Nanobody design against a glutaredoxin domain-containing protein

Our target is a glutaredoxin domain-containing protein from Bacteria candidate phyla.

The target sequence: MSKITIYSTATCGYCKMLKSYLQSKDIDYDEKHADQDQKLAEELYEKSGQLGVPFTIIEKEDGTVEKVLGFDRNKINSVLGIA

The starting nanobody, numbered sequentially along the chain like the target: QVQLVESGGGLVQAGGTLKLSCAASGSISDAEYMAWYRQAPGKQRELVASIYSSGIIVYADSVKGRFTISKDNAENTLYLRMNSLKPEDTAVYYCKANYERGLDELDYWGQGTQVTVSS

Every structure and every effect on binding here is a computational prediction, and none is measured.

We begin with Y52R/I56F, both in CDR2, which may render the binder about as potent as its parent. Arg52 keeps the tyrosine's hydrogen bond to the backbone of target Leu51, but trades packing on Ala34 and Leu51 for Thr9. Phe56 covers the same target stretch as isoleucine, Asp35 through Gln38, and the pose shifts. We keep the parent.

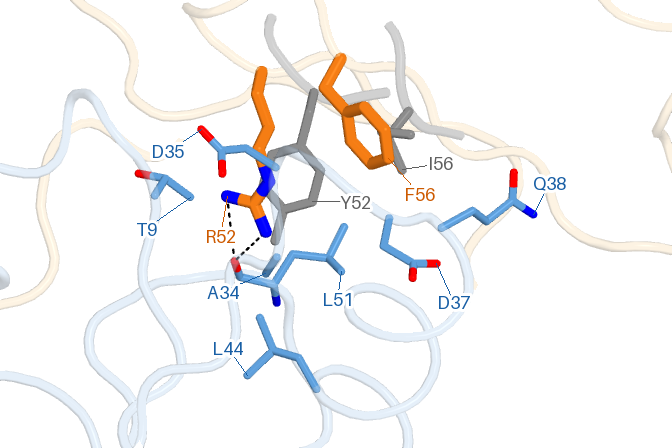
Y52R/I56F near target Thr9, Asp35 and Leu51, with old side chains gray, new ones orange and target residues blue. The close-ups each come from a single predicted structure, whose polar contacts are dashed; a bond that most other predictions lack is treated as absent in the text.

Following Y33H/I56E, the binder is predicted to bind far more weakly. The model cannot place this mutant reliably. In the parent, Tyr33 of CDR1 rests on target Leu51, and Ile56 lies against Asp35 and Asp37. A glutamate there could be repelled, though either swap may be responsible.

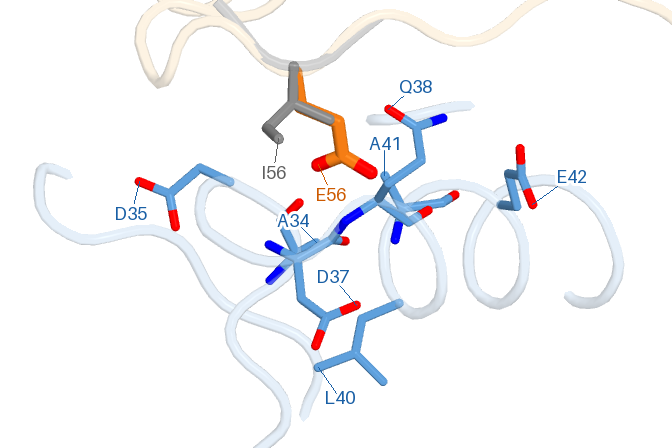
I56E laid onto the parent's pose, near target Asp35, Asp37 and Gln38.

Think of V58Y, in CDR2, as a neutral swap for predicted binding. Valine touches Ala41 and Tyr45 on a target helix, while tyrosine reaches Glu42 and Tyr45. The pose shifts, and binder Leu103 gains target Asp72 but loses Met17 and its hydrogen bond to Tyr14. Gains and losses may cancel, and the parent stays.

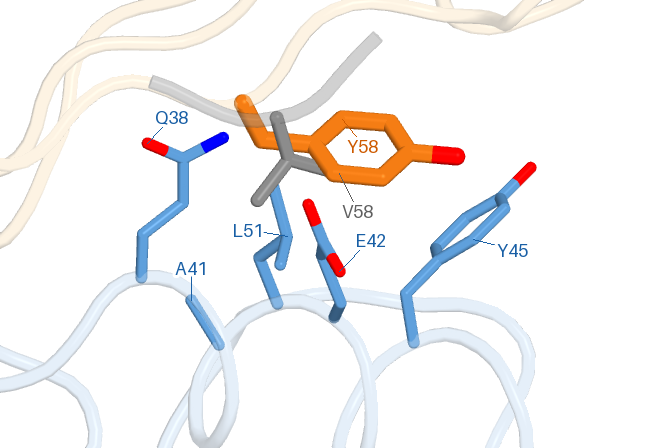
V58Y beside target Ala41, Glu42 and Tyr45.

We try Y52S, and binding drops, per the model. No dependable pose emerges. The parent's ring packs against target Ala34, Asp35 and Leu51, and serine is probably too short to bridge them.

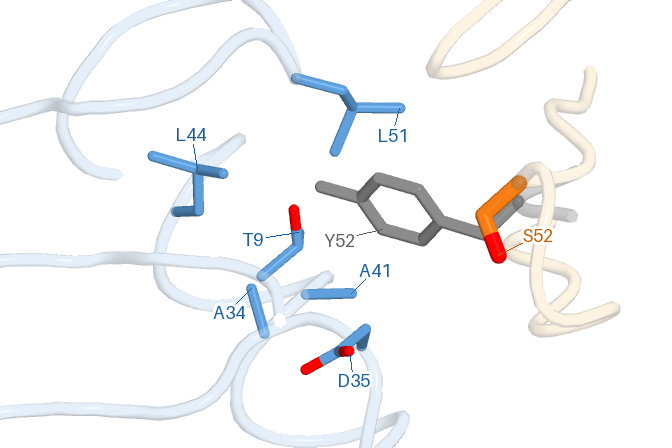
Y52S with target Ala34, Asp35 and Leu51.

In the prediction, Y52W appears to compromise binding. Its placement is uncertain too. Tryptophan is aromatic, but its fused rings may not fit where tyrosine sits against target Asp35 and Leu51.

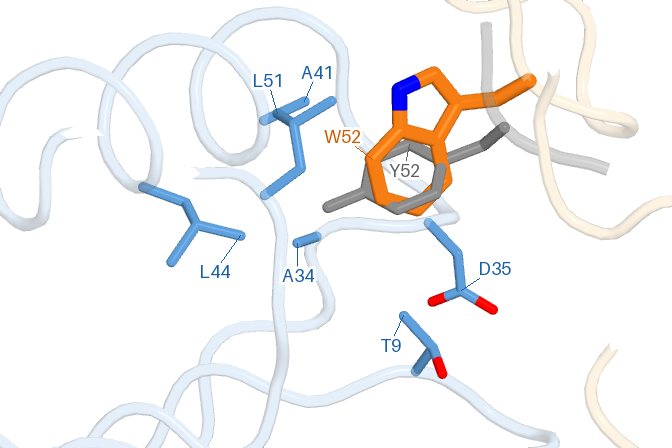
Y52W with target Ala34, Asp35 and Leu51.

Y52H/L103W may render the binder less potent than the parent. Histidine puts a smaller, more polar ring beside target Leu51, and tryptophan adds bulk where Leu103 of CDR3 meets target Gly13, Tyr14 and Met17. Without a trustworthy pose or either swap alone, we cannot divide the blame.

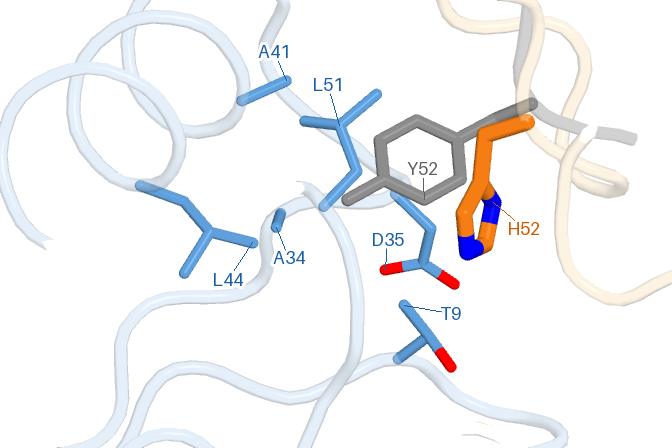
Y52H near target Ala34, Asp35 and Leu51.

Following E32R, in CDR1, the binder is expected to bind about as strongly as before. Glutamate hydrogen-bonds to target Thr9 and Thr11, whereas arginine only grazes them and their neighbors. Those bonds seem dispensable here, perhaps because water can satisfy the same groups. We stay with the parent.

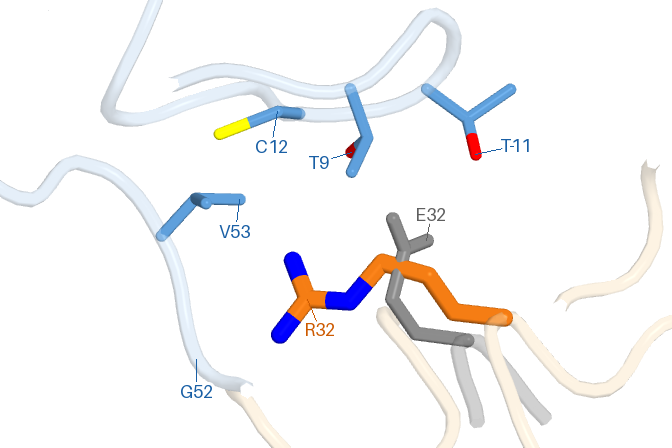
E32R near target Thr9, Thr11 and Cys12.

Think of V58F as a downgrade to predicted binding. The model finds no convincing pose. Valine packs on target Ala41 and Tyr45, and since tyrosine is tolerated in its place, size alone is an unlikely cause. A ring near target Glu42 may need a polar tip.

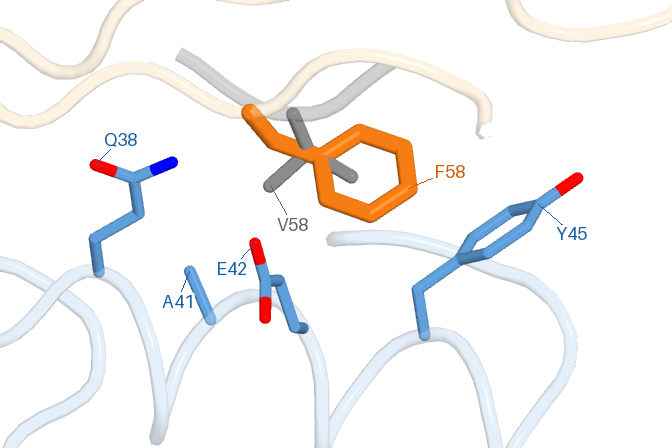
V58F beside target Ala41, Glu42 and Tyr45.

We try L103F, and binding holds steady, per the model. Phenylalanine loses target Gly13 but still packs on Tyr14 and Met17, and its backbone still hydrogen-bonds to Tyr14. Either hydrophobic side chain seems to serve, so we keep leucine.

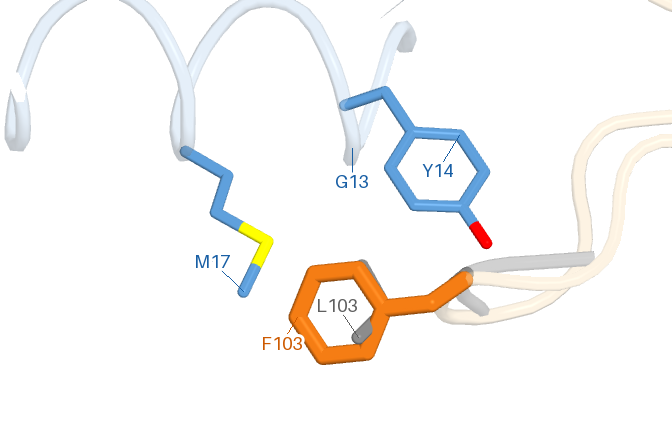
L103F with target Gly13, Tyr14 and Met17.

In the prediction, Y33M/Y52K appears to compromise binding severely. This mutant has no reliable pose. Both binder tyrosines pack on target Leu51, and replacing them together with flexible chains, one of them charged, plausibly removes a firm hydrophobic seat.

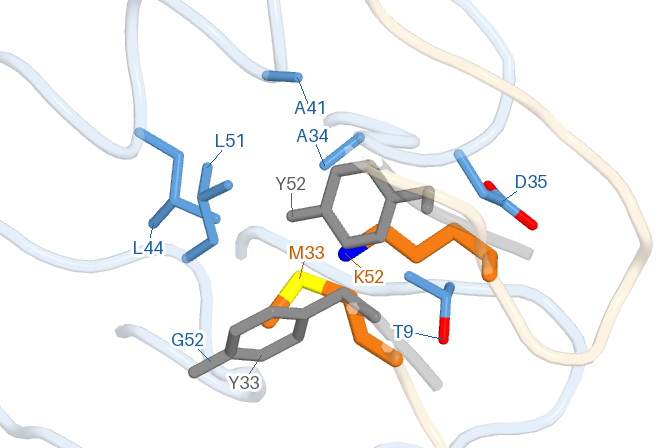
Y33M/Y52K around target Asp35, Leu51 and Gly52.

I56V/V58S may leave the binder about as potent as the parent. Val56 loses target Asp37, and Ser58 touches Glu42 in place of Ala41 and Tyr45. Binder Ile57 loses its backbone bond to target Gln38, while framework Leu47 picks up target Leu51. Smaller, uncharged side chains seem tolerable here, but we do not keep them.

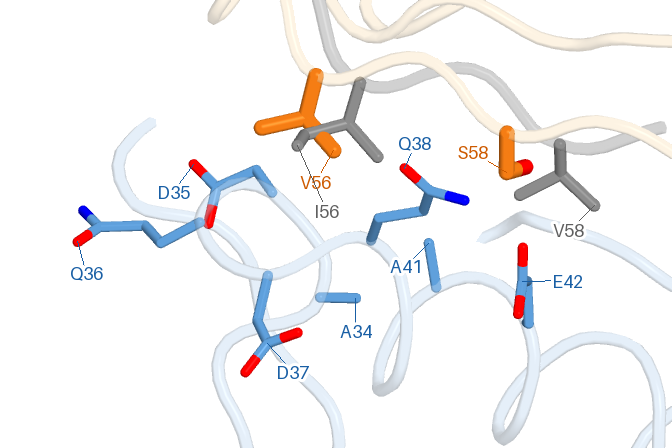
I56V/V58S near target Asp35, Gln38 and Glu42.

Following I56F alone, the binder is predicted to bind more strongly, and this mutant becomes the parent. The ring covers the same target residues, Asp35 through Gln38, but the pose shifts. Binder Tyr33 now hydrogen-bonds to the backbone of target Leu51, and framework Tyr37 meets target Tyr45, although binder Ser50 and Tyr52 stop packing on Leu51. The benefit may come from this reseating. It also suggests that Y52R offset a gain in our first mutant.

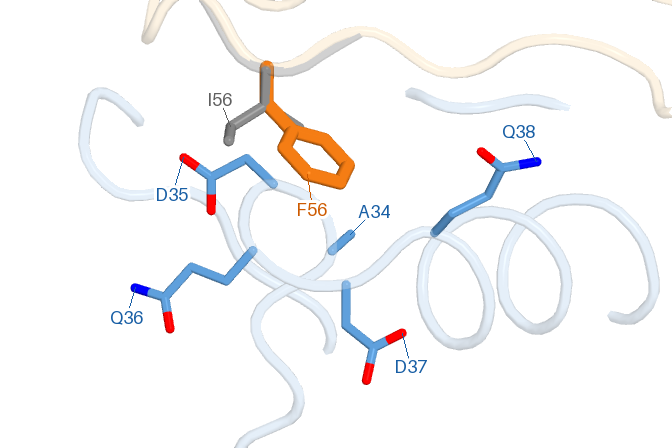
I56F, with the old binder laid onto the new pose, along target Asp35, Gln36, Asp37 and Gln38.

Think of V58D as a large downgrade to predicted binding. The model cannot settle on a pose. In this parent Val58 rests on target Gln38, and an aspartate would bring negative charge close to target Glu42, a likely source of repulsion.

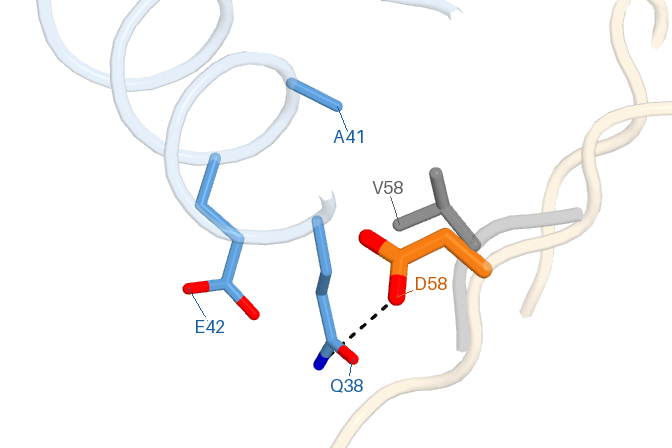
V58D beside target Gln38, Ala41 and Glu42.

We try Y52F/S53R, and binding rises sharply, per the model, so both CDR2 swaps carry forward. Phe52 gives up the hydrogen bond to the backbone of target Leu51, but packs on that residue and Ala41 while keeping Thr9 and Asp35. Arg53 packs on target Thr11, where serine made a hydrogen bond. Better nonpolar packing may outweigh the lost bonds, but we cannot credit either swap separately.

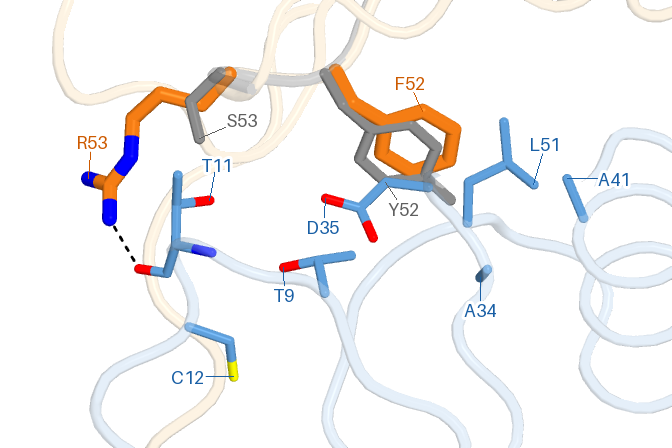
Y52F/S53R with target Thr9, Thr11, Asp35 and Leu51.

In the prediction, V58Y/Y59S appears to boost binding, and it becomes the parent. Where valine touched only target Gln38, Tyr58 spreads over Gln38, Ala41 and Glu42. Ser59, also in CDR2, keeps the hydrogen bond to Gln38, which comes from the binder's backbone. V58Y was neutral earlier, so the changed pose, the intervening swaps or Ser59 may make the difference.

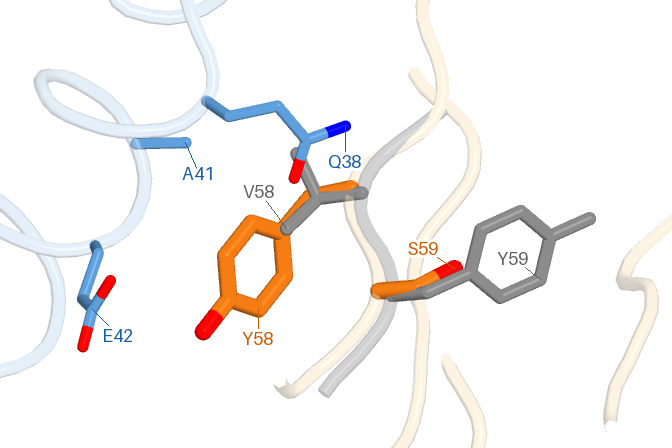
V58Y/Y59S beside target Gln38, Ala41 and Glu42.

Y33I/F52G may render the binder far less potent than the parent. No credible pose results. Isoleucine cannot offer Tyr33's side-chain bond to the backbone of target Leu51, and glycine removes the ring lying on Thr9, Asp35 and Leu51. Both supports around that leucine probably suffer.

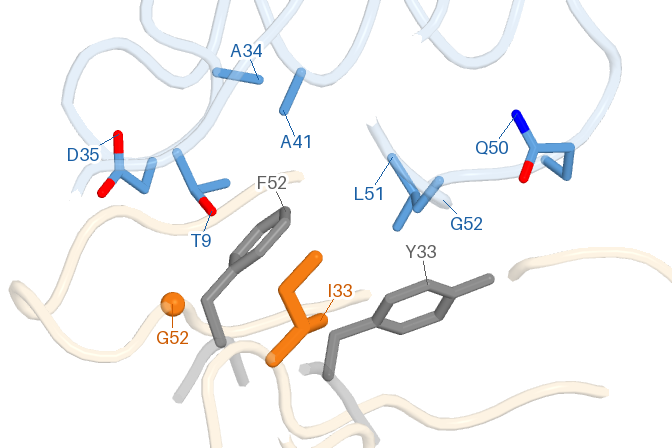
Y33I/F52G around target Thr9, Asp35 and Leu51.

Following Y58K/R101E, the binder is expected to bind far more weakly. Lys58 touches the same target residues as tyrosine. In CDR3, however, Arg101 hydrogen-bonds to target Gln50 and packs on Gly52 and Leu69, while Glu101 merely brushes Tyr14. That points toward the lost arginine, although the swaps are not tested apart.

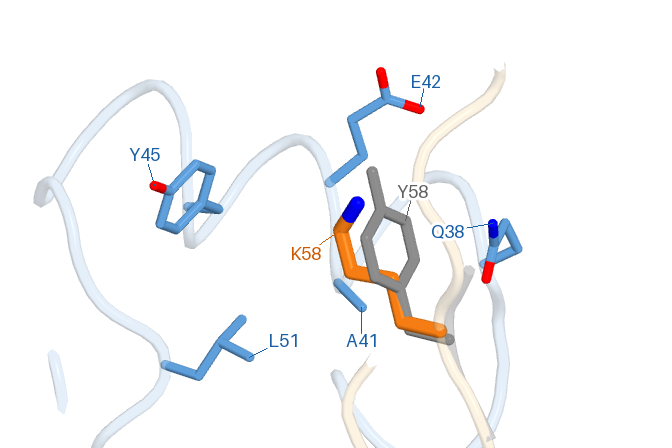
Y58K with target Gln38, Ala41 and Glu42.

Think of F56R as a large downgrade to predicted binding. The pose becomes uncertain. You might expect arginine to suit target Asp35 and Asp37, but every side chain tolerated here is hydrophobic, suggesting that this loop wants a nonpolar surface against it.

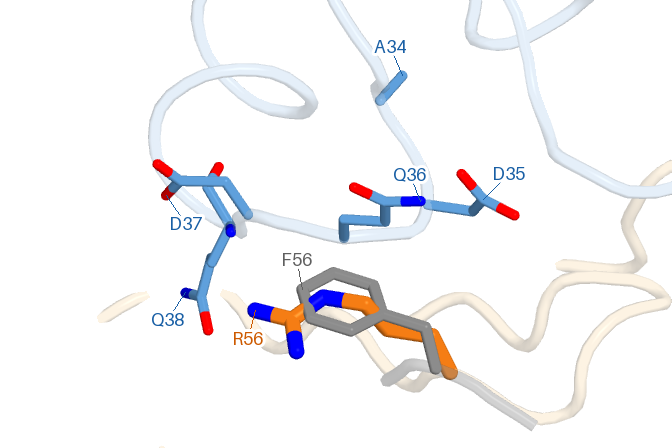
F56R along target Asp35, Asp37 and Gln38.

We try Y33D/I57S, and binding drops, per the model, so the parent stays. Asp33 still touches target Leu51 but loses the hydrogen bond to its backbone, while Ser57, in CDR2, preserves the main-chain bond to target Gln38. A short acid beside leucine is a plausible cause, though Ser57 may contribute.

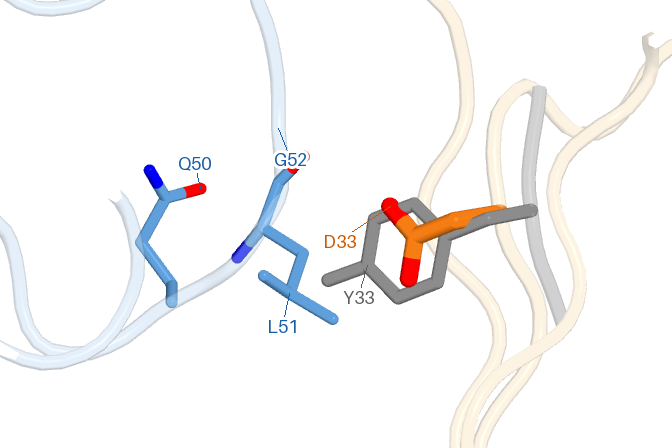
Y33D near target Gln50, Leu51 and Gly52.

The best design overall carries Y52F/S53R/I56F/V58Y/Y59S, all in CDR2. It is predicted to bind far better than the start, with a confidently modelled interface.

Its sequence: QVQLVESGGGLVQAGGTLKLSCAASGSISDAEYMAWYRQAPGKQRELVASIFRSGFIYSADSVKGRFTISKDNAENTLYLRMNSLKPEDTAVYYCKANYERGLDELDYWGQGTQVTVSS

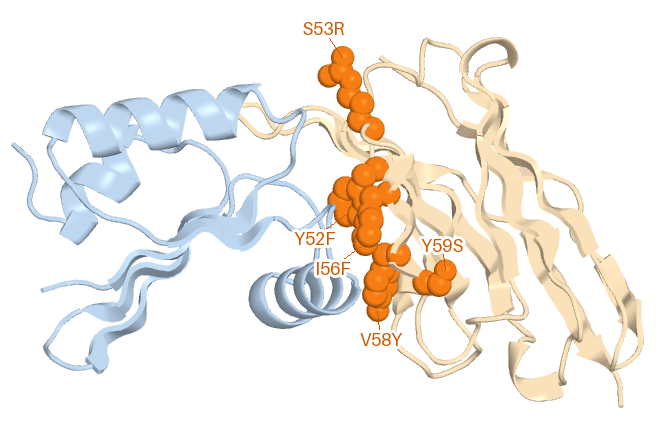
The final complex, target pale blue and binder pale orange, with side chains that differ from the start as orange spheres.

So what does this target want? The predictions favor aromatic rings around its Leu51: tyrosine at binder position 33, which also bonds to the target's backbone, and phenylalanine at 52, alongside Arg53 on target Thr11. They favor phenylalanine at 56 over the target's Asp35 loop, and tyrosine at 58, paired with Ser59, against the helix bearing Gln38 and Glu42.

Around that core, the backbones of binder residues 57 and 59 hold target Gln38, framework Tyr37 and Leu47 meet target Tyr45, and Arg101 seems worth keeping for its reach to target Gln50 and Leu69. Binder positions 32 and 103 look more forgiving, at least in the starting pose.

The predictions discourage a tiny or oversized side chain at 52, charge at 56, and aspartate or phenylalanine at 58. Every mutant that replaces Tyr33 also fares worse, though always with a second swap. Acidic as this face of the target is, the modelled interface seems to depend more on well-fitted rings and backbone hydrogen bonds than on pairing charges.